The target is an SH3 domain-containing protein from Breznakiella homolactica.

Target sequence: MTVLFCSCDSRREESPVIPPVNYPLSRLSVGYGVVTASYIHVLAEPKSDAASMGYVRRGSIVEIMERRQVHRNGDSEPWVLIEGSYNGWLQEANIQIYDNESQAKTAAENLR

Starting minibinder sequence: QPPDYDYEIIERPRREKVPGGERYFHTIEYIYYDKRGRIILIIIIIYEKFRGRLRVYIYIYIFNQ

Folding the sequences together gives this model.
């Protein structure tokens, strides 16, 4: 295994560091999603045949914790990891992502 | 004609509380696979935001099969 390091900020006083796995990290959301599909399952894995953890309905607001894009055999399939009533994966095509909760709430109200 | 590589892109935001404030990280991983499904390349880009400054770190892992 060959490892290369690059830092783009010359004002940094510290040596280049390995990713900061040495400190406790708090998870931040990528954003807030509003479910646009009528009914979708929240899945245990980012694949269509995974076990269902539950479901969400159009207008539900979910917090997005991770985004994963898988390219296989020329296909691209974006998935998001959500937290809410259920924790798990859903396809990004089934939601609209907003930067903050206020924007998501406004968008969800407009779906009514 | 199938593509030469399969790959994944994974985005994870994180924060760390330290003396002087909070450090915000946005990690993007690119993982490339050969035709046999073995990892051949990982590129990790970390955007760190701290005290109004943005830093970018790039790590490249090449796997010799």
């Amino acid at each position: 295994m060959t490892v290369l390091f690059c830092s783009c900020d010359s004002r940094r006083e510290e040596s280049p560091v390995i990713p900061p796995v040495n400190y406790p990290l708090s998870r931040l959301s990528v954003g807030y999603g509003v479910v646009t599909a009528s009914y979708i399952h929240v899945l245990a894995e980012p694949k269509s045949d995974a076990a269902s953890m539950g479901y969400v309905r159009r207008g539900s607001i979910v917090e997005i914790m991770e985004r994963r894009q898988v390219h296989r055999n020329g296909d691209s399939e974006p998935w998001v990891l959500i937290e809410g009533s259920y924790n798990g994966w859903l396809q990004e095509a089934n939601i609209q992502i907003y930067d903050n909760e206020s924007q998501a709430k406004t968008a969800a109200e407009n779906l009514r | 004609q199938p593509p030469d590589y399969d790959y994944e892109i994974i985005e994870r935001p994180r924060r760390e509380k330290v003396p002087g404030g909070e450090r915000y990280f946005h990690t993007i991983e690119y993982i490339y696979y050969d035709k046999r499904g073995r990892i051949i390349l990982i590129i990790i880009i970390i955007y760190e935001k701290f005290r109004g400054r943005l830093r970018v770190y790039i790590y490249i892992y090449i796997f010799n099969q």

Every structure and every statement about binding here comes from computational prediction, with nothing measured.

## Design 1: Y7R

What Y7R produces is essentially unaltered predicted binding, so the starting design remains the baseline, the best so far. In the binder's first strand, Tyr7 lies against target His71 and hydrogen-bonds to it, including backbone to backbone. Arginine keeps all of this, although the binder sits a little differently. Backbone pairing is open to most amino acids, which may be why the aromatic ring is dispensable.

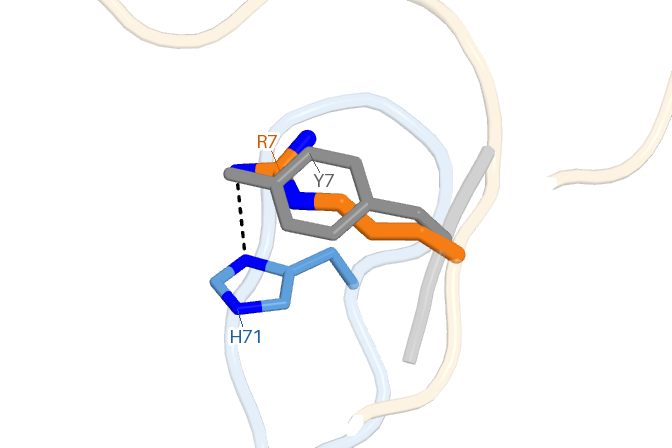
Y7R beside target His71, with the old side chain in gray, the new one in orange and the target in blue. Here and below, any dashes link polar atoms that lie close in one sampled model; the text follows the consensus of the predictions, so the two can differ.

## Design 2: R55K

The R55K variant is thought to be about as able to bind the target as the baseline, and is not kept. Arg55, in the binder's fourth strand, forms a salt bridge with target Asp9. Lysine has the same charge but finds no lasting partner. As the binder moves, its Asp6 gains a salt bridge to target Arg72 and its Tyr30 and Ile43 reach target Pro19 and Ile18, while its Tyr24 leaves target Leu28. These gains and losses may cancel.

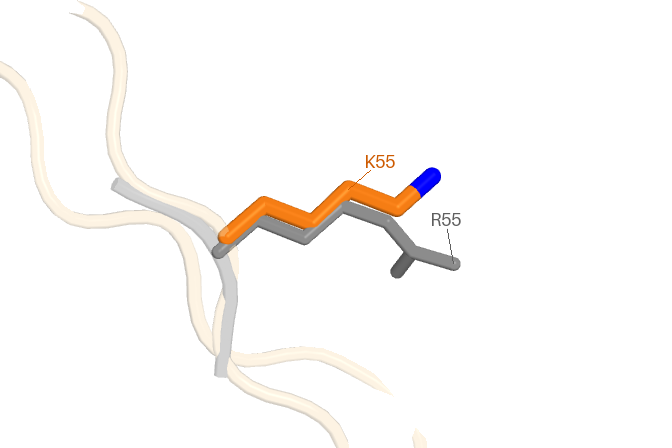
R55K, with no target residue near enough to be drawn.

## Design 3: Y61F

The binder bearing Y61F is predicted to perform like the baseline, which stays. Tyr61, also in the fourth strand, rests against target Val3. Phenylalanine, the same ring without the hydroxyl, only grazes target Thr2 and Val3 in a repositioned complex. Neither the hydroxyl nor a snug fit to that valine appears to be needed.

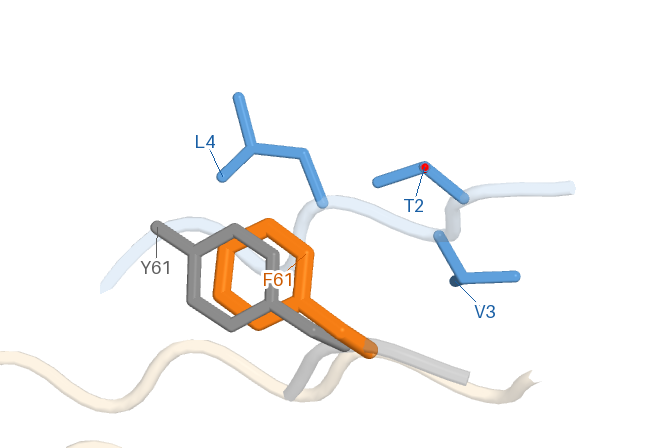
Y61F near target Thr2, Val3 and Leu4.

## Design 4: R15N

R15N in the binder is expected to leave affinity for the target about intact, and is set aside. Arg15, in the first strand, pairs its backbone with target Ser26 and leans on target Leu28. Asparagine holds neither contact. The binder settles differently, however, with its His26 hydrogen-bonding to the backbone of target Leu28 and its Tyr30 meeting target Pro19. Those contacts may compensate, so a neutral result need not mean that the original residue was idle.

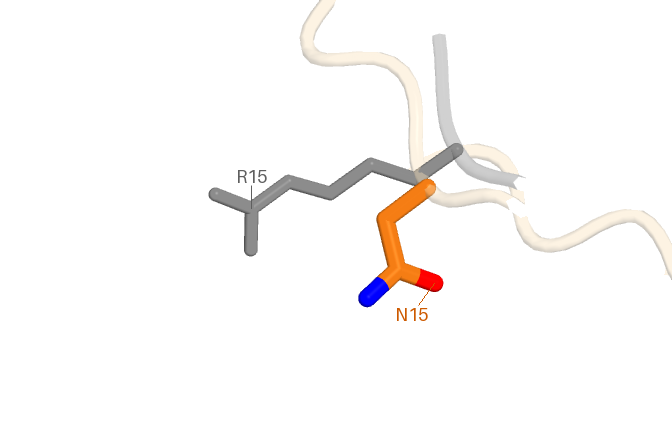
R15N, with no target residue within drawing range.

## Design 5: R55Y

It would seem from the prediction that R55Y leaves affinity where it was, and the baseline stands. Like lysine, tyrosine at binder position 55 gives up the salt bridge to target Asp9 and makes no persistent contact of its own. This time nothing new appears elsewhere, which suggests that the bridge contributes little. Exposed salt bridges are often weak because water solvates both charges well.

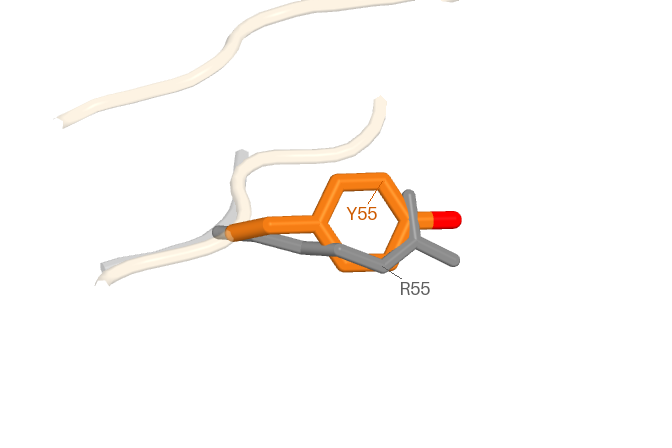
R55Y, with no target residue close enough to show.

## Design 6: E48Q and Y61T

What E48Q and Y61T together produce is much the same modelled binding, so neither is kept. Binder position 48, in the third strand, has no regular contact with the target as glutamate or glutamine. At position 61, the small threonine only brushes target Val3, where tyrosine sat firmly. With the binder displaced, its Asp6 gains a salt bridge to target Arg72 and its Glu8 meets target Arg68, without any evident net benefit.

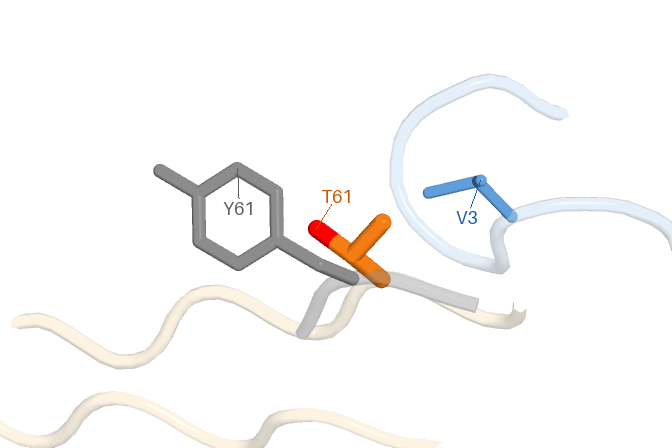
Y61T next to target Val3.

## Design 7: R14N and Y61Q

The variant with R14N and Y61Q is thought to bind about as well as the baseline, and both changes are dropped. Arg14, in the binder's first strand, lies against target Leu25 and Arg27, bringing like charges together. Asparagine removes that repulsion but loses the contacts too, possibly an even trade. In the altered arrangement, binder Gln61 rests on target Phe5, whereas tyrosine rested on Val3. The effects of the two changes cannot be separated.

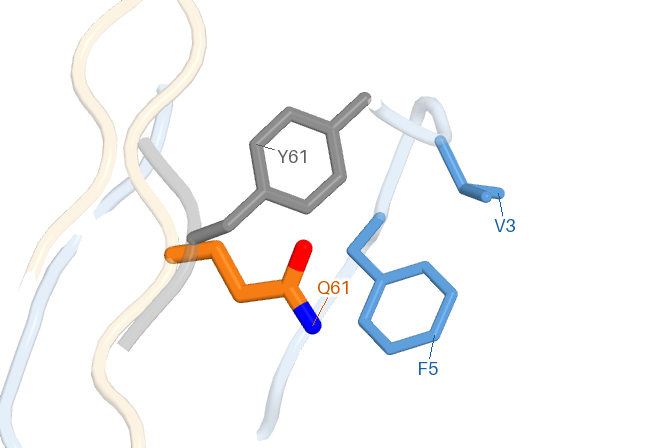
Y61Q with target Val3 and Phe5.

## Design 8: I60N

The binder bearing I60N is predicted to match the baseline, which is retained. Ile60 pairs the backbone of the binder's fourth strand with target Leu4. With asparagine the partners rearrange, that pairing disappears, and the residue only skims target Arg12 and Glu13. That this costs nothing apparent suggests that the target's N-terminal segment is a loose, adaptable part of the interface.

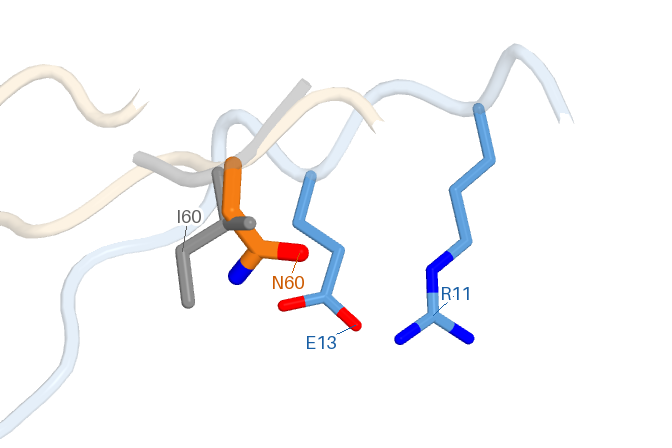
I60N near target Arg11 and Glu13.

## Design 9: R12P

R12P in the binder is expected to lower affinity sharply, and is discarded. Binder Arg12, in the first strand, lies against target Glu66 and forms a salt bridge with it, despite the nearby positive charge of target Arg68. With proline, no reliable bound arrangement is predicted, so there are no new contacts to inspect. Proline removes the charge, lacks a backbone NH and restricts backbone angles. Beside the existing binder Pro13, it may distort the strand that pairs with the target, though this design cannot distinguish that from loss of the salt bridge.

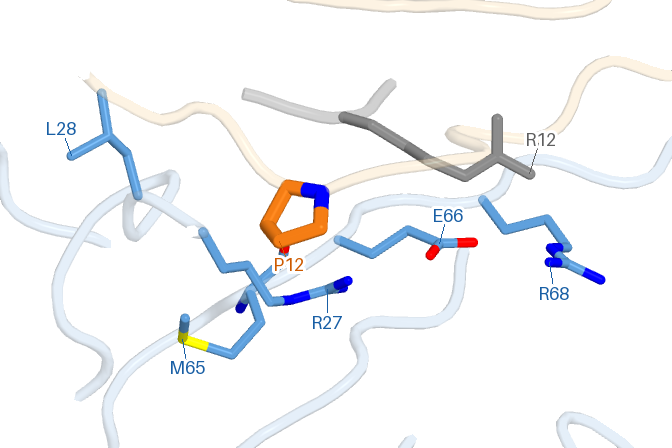
R12P laid onto the baseline's pose, among target Arg27, Leu28, Met65, Glu66 and Arg68.

## Design 10: R53E

It would seem that R53E leaves predicted affinity where it was, so the baseline holds. Binder position 53, in the fourth strand, has no sustained contact with the target before or after the charge reversal. The binder moves, and its Asp6 again picks up a salt bridge to target Arg72. That bridge has now appeared in several designs without improving any of them.

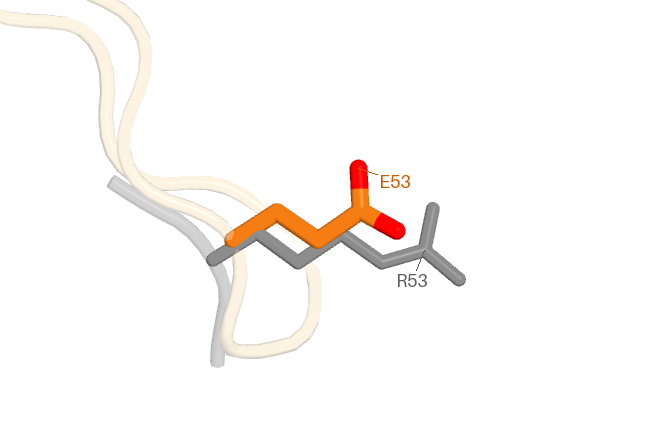
R53E, with no target residue near enough to appear.

## Design 11: R14Y

What R14Y produces is tighter predicted binding, and this design becomes the baseline. Binder Tyr14 lies against target Leu25 and Arg27, as arginine did, but brings no positive charge. An aromatic ring suits both a leucine side chain and the flat guanidinium group of an arginine. The comparison with R14N, made alongside Y61Q, suggests that the gain needs the contacts preserved as well as the repulsion removed.

The binder also reseats itself. Its Pro13 gains a backbone hydrogen bond with target Leu28 and its Glu16 reaches target Val21, although its Arg12 now comes close to the like charge of target Arg27.

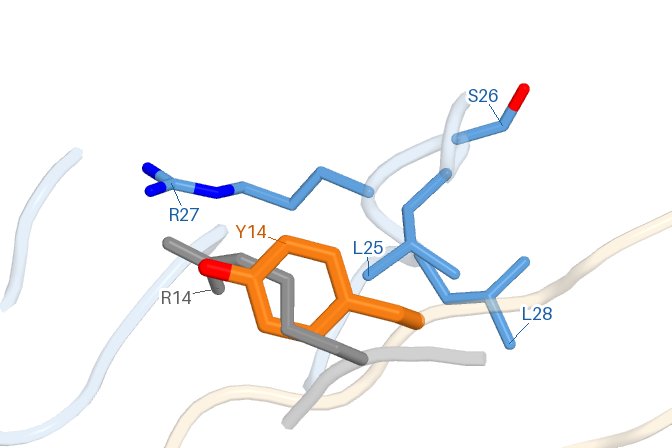
R14Y with target Leu25, Ser26, Arg27 and Leu28.

## Design 12: E16Q

The E16Q variant is thought to be better able to bind the target, and is carried forward with R14Y as the new baseline. Glu16, further along the binder's first strand, touches target Val21, Tyr23 and Leu25 and hydrogen-bonds to the backbone of Asn22 and Tyr23. Glutamine keeps only the contacts with Tyr23 and Leu25 and the bond to the Tyr23 backbone.

Elsewhere, as the complex adjusts, binder Asp4 hydrogen-bonds to target His71, and binder Tyr61 and Phe63 meet target Val3 and Met1. Contacts with target Pro16 and Pro19 are lost. This exchange does not clearly explain the gain. One possibility is that a neutral amide is easier to bury against a largely nonpolar patch than a carboxylate.

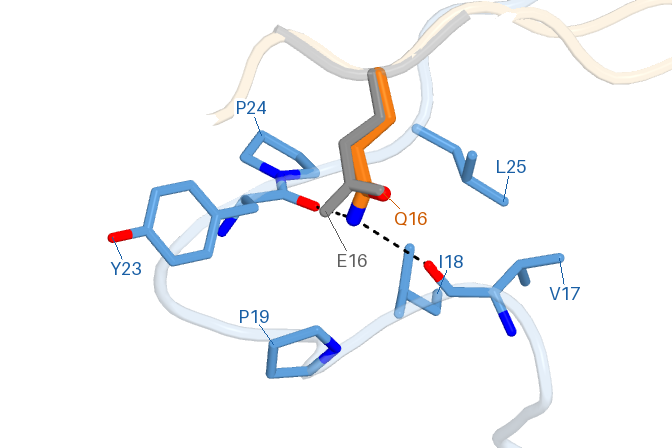
E16Q beside target Val17, Ile18, Pro19, Tyr23, Pro24 and Leu25.

## Design 13: K17E

The binder bearing K17E is predicted to perform on a par with the baseline, and the change is not adopted. Lys17, in the binder's first strand, has only glancing contact with target Tyr23, and glutamate is similarly marginal against Tyr23 and Pro24. With no charged partner involved, the sign of this residue's charge seems to matter little.

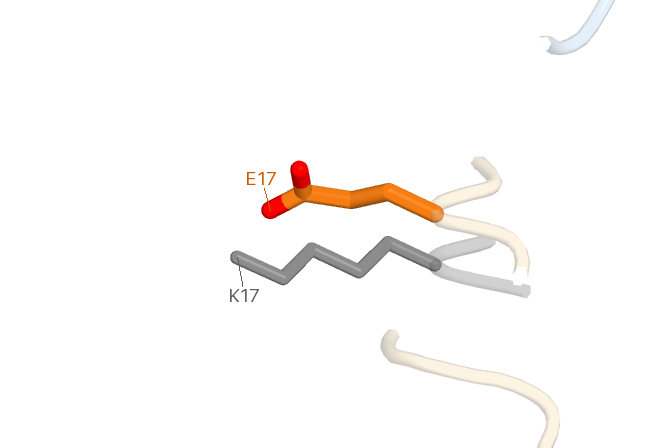
K17E, with no target residue close enough to be included.

## Design 14: Y59Q and F63H

Y59Q and F63H together are expected to leave affinity roughly intact, and neither is carried forward. Both lie in the binder's fourth strand. Tyr59 rests against target Phe5 and Pro16, whereas glutamine only grazes Pro16 and Ile18. At position 63, histidine keeps phenylalanine's contact with target Met1. Once again this strand accepts more polar residues, consistent with a minor role in holding the target.

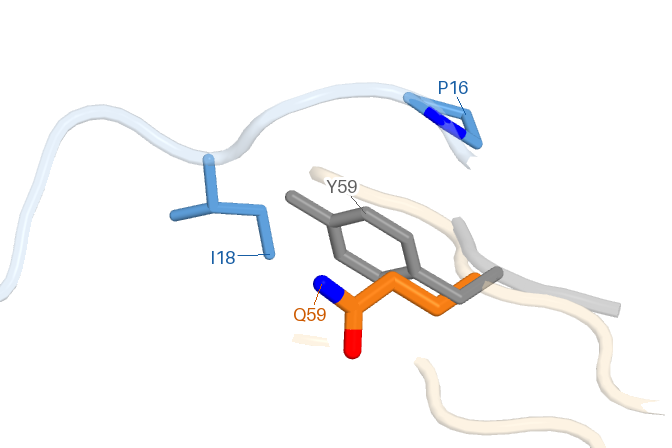
Y59Q near target Pro16 and Ile18.

## Design 15: P13R and Y61I

It would seem that P13R and Y61I together leave predicted affinity higher, and both join the baseline. In the binder's first strand, Arg13 preserves proline's backbone hydrogen bond with target Leu28 and its contacts with Leu28 and Val30. Next door, binder Tyr14 gains contact with target Ser26. In the fourth strand, Ile61 makes only light contact with target Val3, less than tyrosine did.

Replacing proline could let the strand take a more regular shape, while arginine's long aliphatic stem still covers the nonpolar patch. Earlier changes at position 61 brought no gain, which makes this reading tempting, but neither change is tested alone and the credit belongs to the pair.

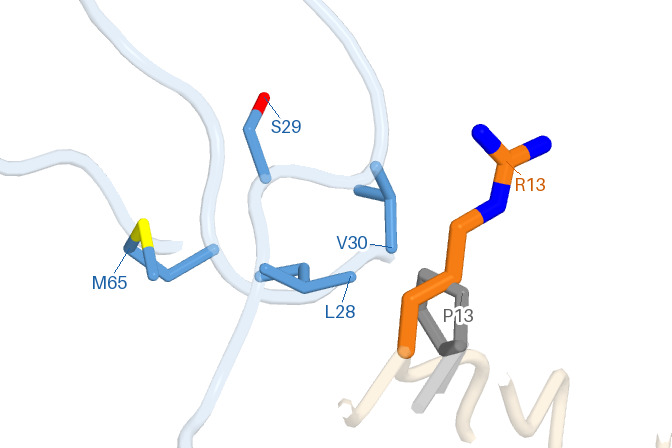
P13R with target Leu28, Ser29, Val30 and Met65.

## Design 16: Y7H

What Y7H produces is practically unaltered predicted binding, so the baseline is unchanged. Histidine at binder position 7 keeps tyrosine's backbone pairing and contact with target His71. Binder Ile9 also reaches His71, and binder Arg55 regains its salt bridge to target Asp9, to no clear advantage. As with Y7R, the backbone appears to matter more here than the choice of side chain.

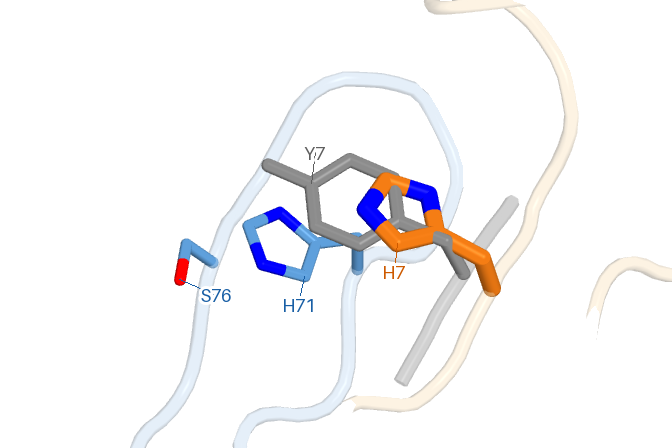
Y7H beside target His71 and Ser76.

## The best design

The best overall is design 15, which carries P13R, R14Y, E16Q and Y61I. It is predicted to bind far better than the start, with a confidently modelled interface.

Final sequence: QPPDYDYEIIERRYRQKVPGGERYFHTIEYIYYDKRGRIILIIIIIYEKFRGRLRVYIYIIIFNQ

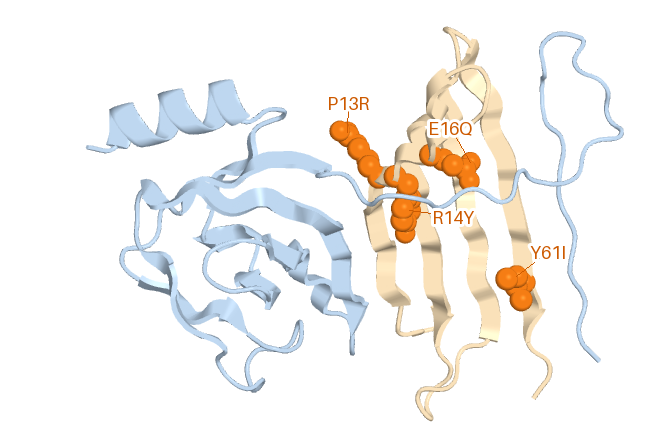
The final complex, with the target in pale blue, the binder in pale orange and side chains that differ from the start as orange spheres.

## What this target wants

The predictions favor a binder whose first strand runs along two stretches of the target. Binder positions 7, 9 and 11 pair their backbones with target His71, Gln69 and Arg67, and positions 13 and 15 pair with Leu28 and Ser26. Tyrosine, arginine and histidine all serve at position 7. In the final model, binder Glu8 and Arg12 add salt bridges to target Arg68 and Glu66, with binder Ile10 lying against both target residues. Proline at position 12 is the clearest thing to avoid.

The predicted gains all involve binder positions 13 to 16, which face the target between Tyr23 and Val30. Position 14 favors an uncharged side chain large enough to reach target Leu25 and Arg27, such as tyrosine, over a positive one. Position 16 favors glutamine over glutamate against target Tyr23 and Leu25. Arginine at position 13, over target Leu28 and Val30, is supported only in combination with Ile61.

The fourth strand, whose contacts with the target's N-terminal segment vary from model to model, tolerates many side chains. The predictions give little reason to pursue its salt bridge to target Asp9, or to reverse charges at peripheral binder positions such as 17 and 53.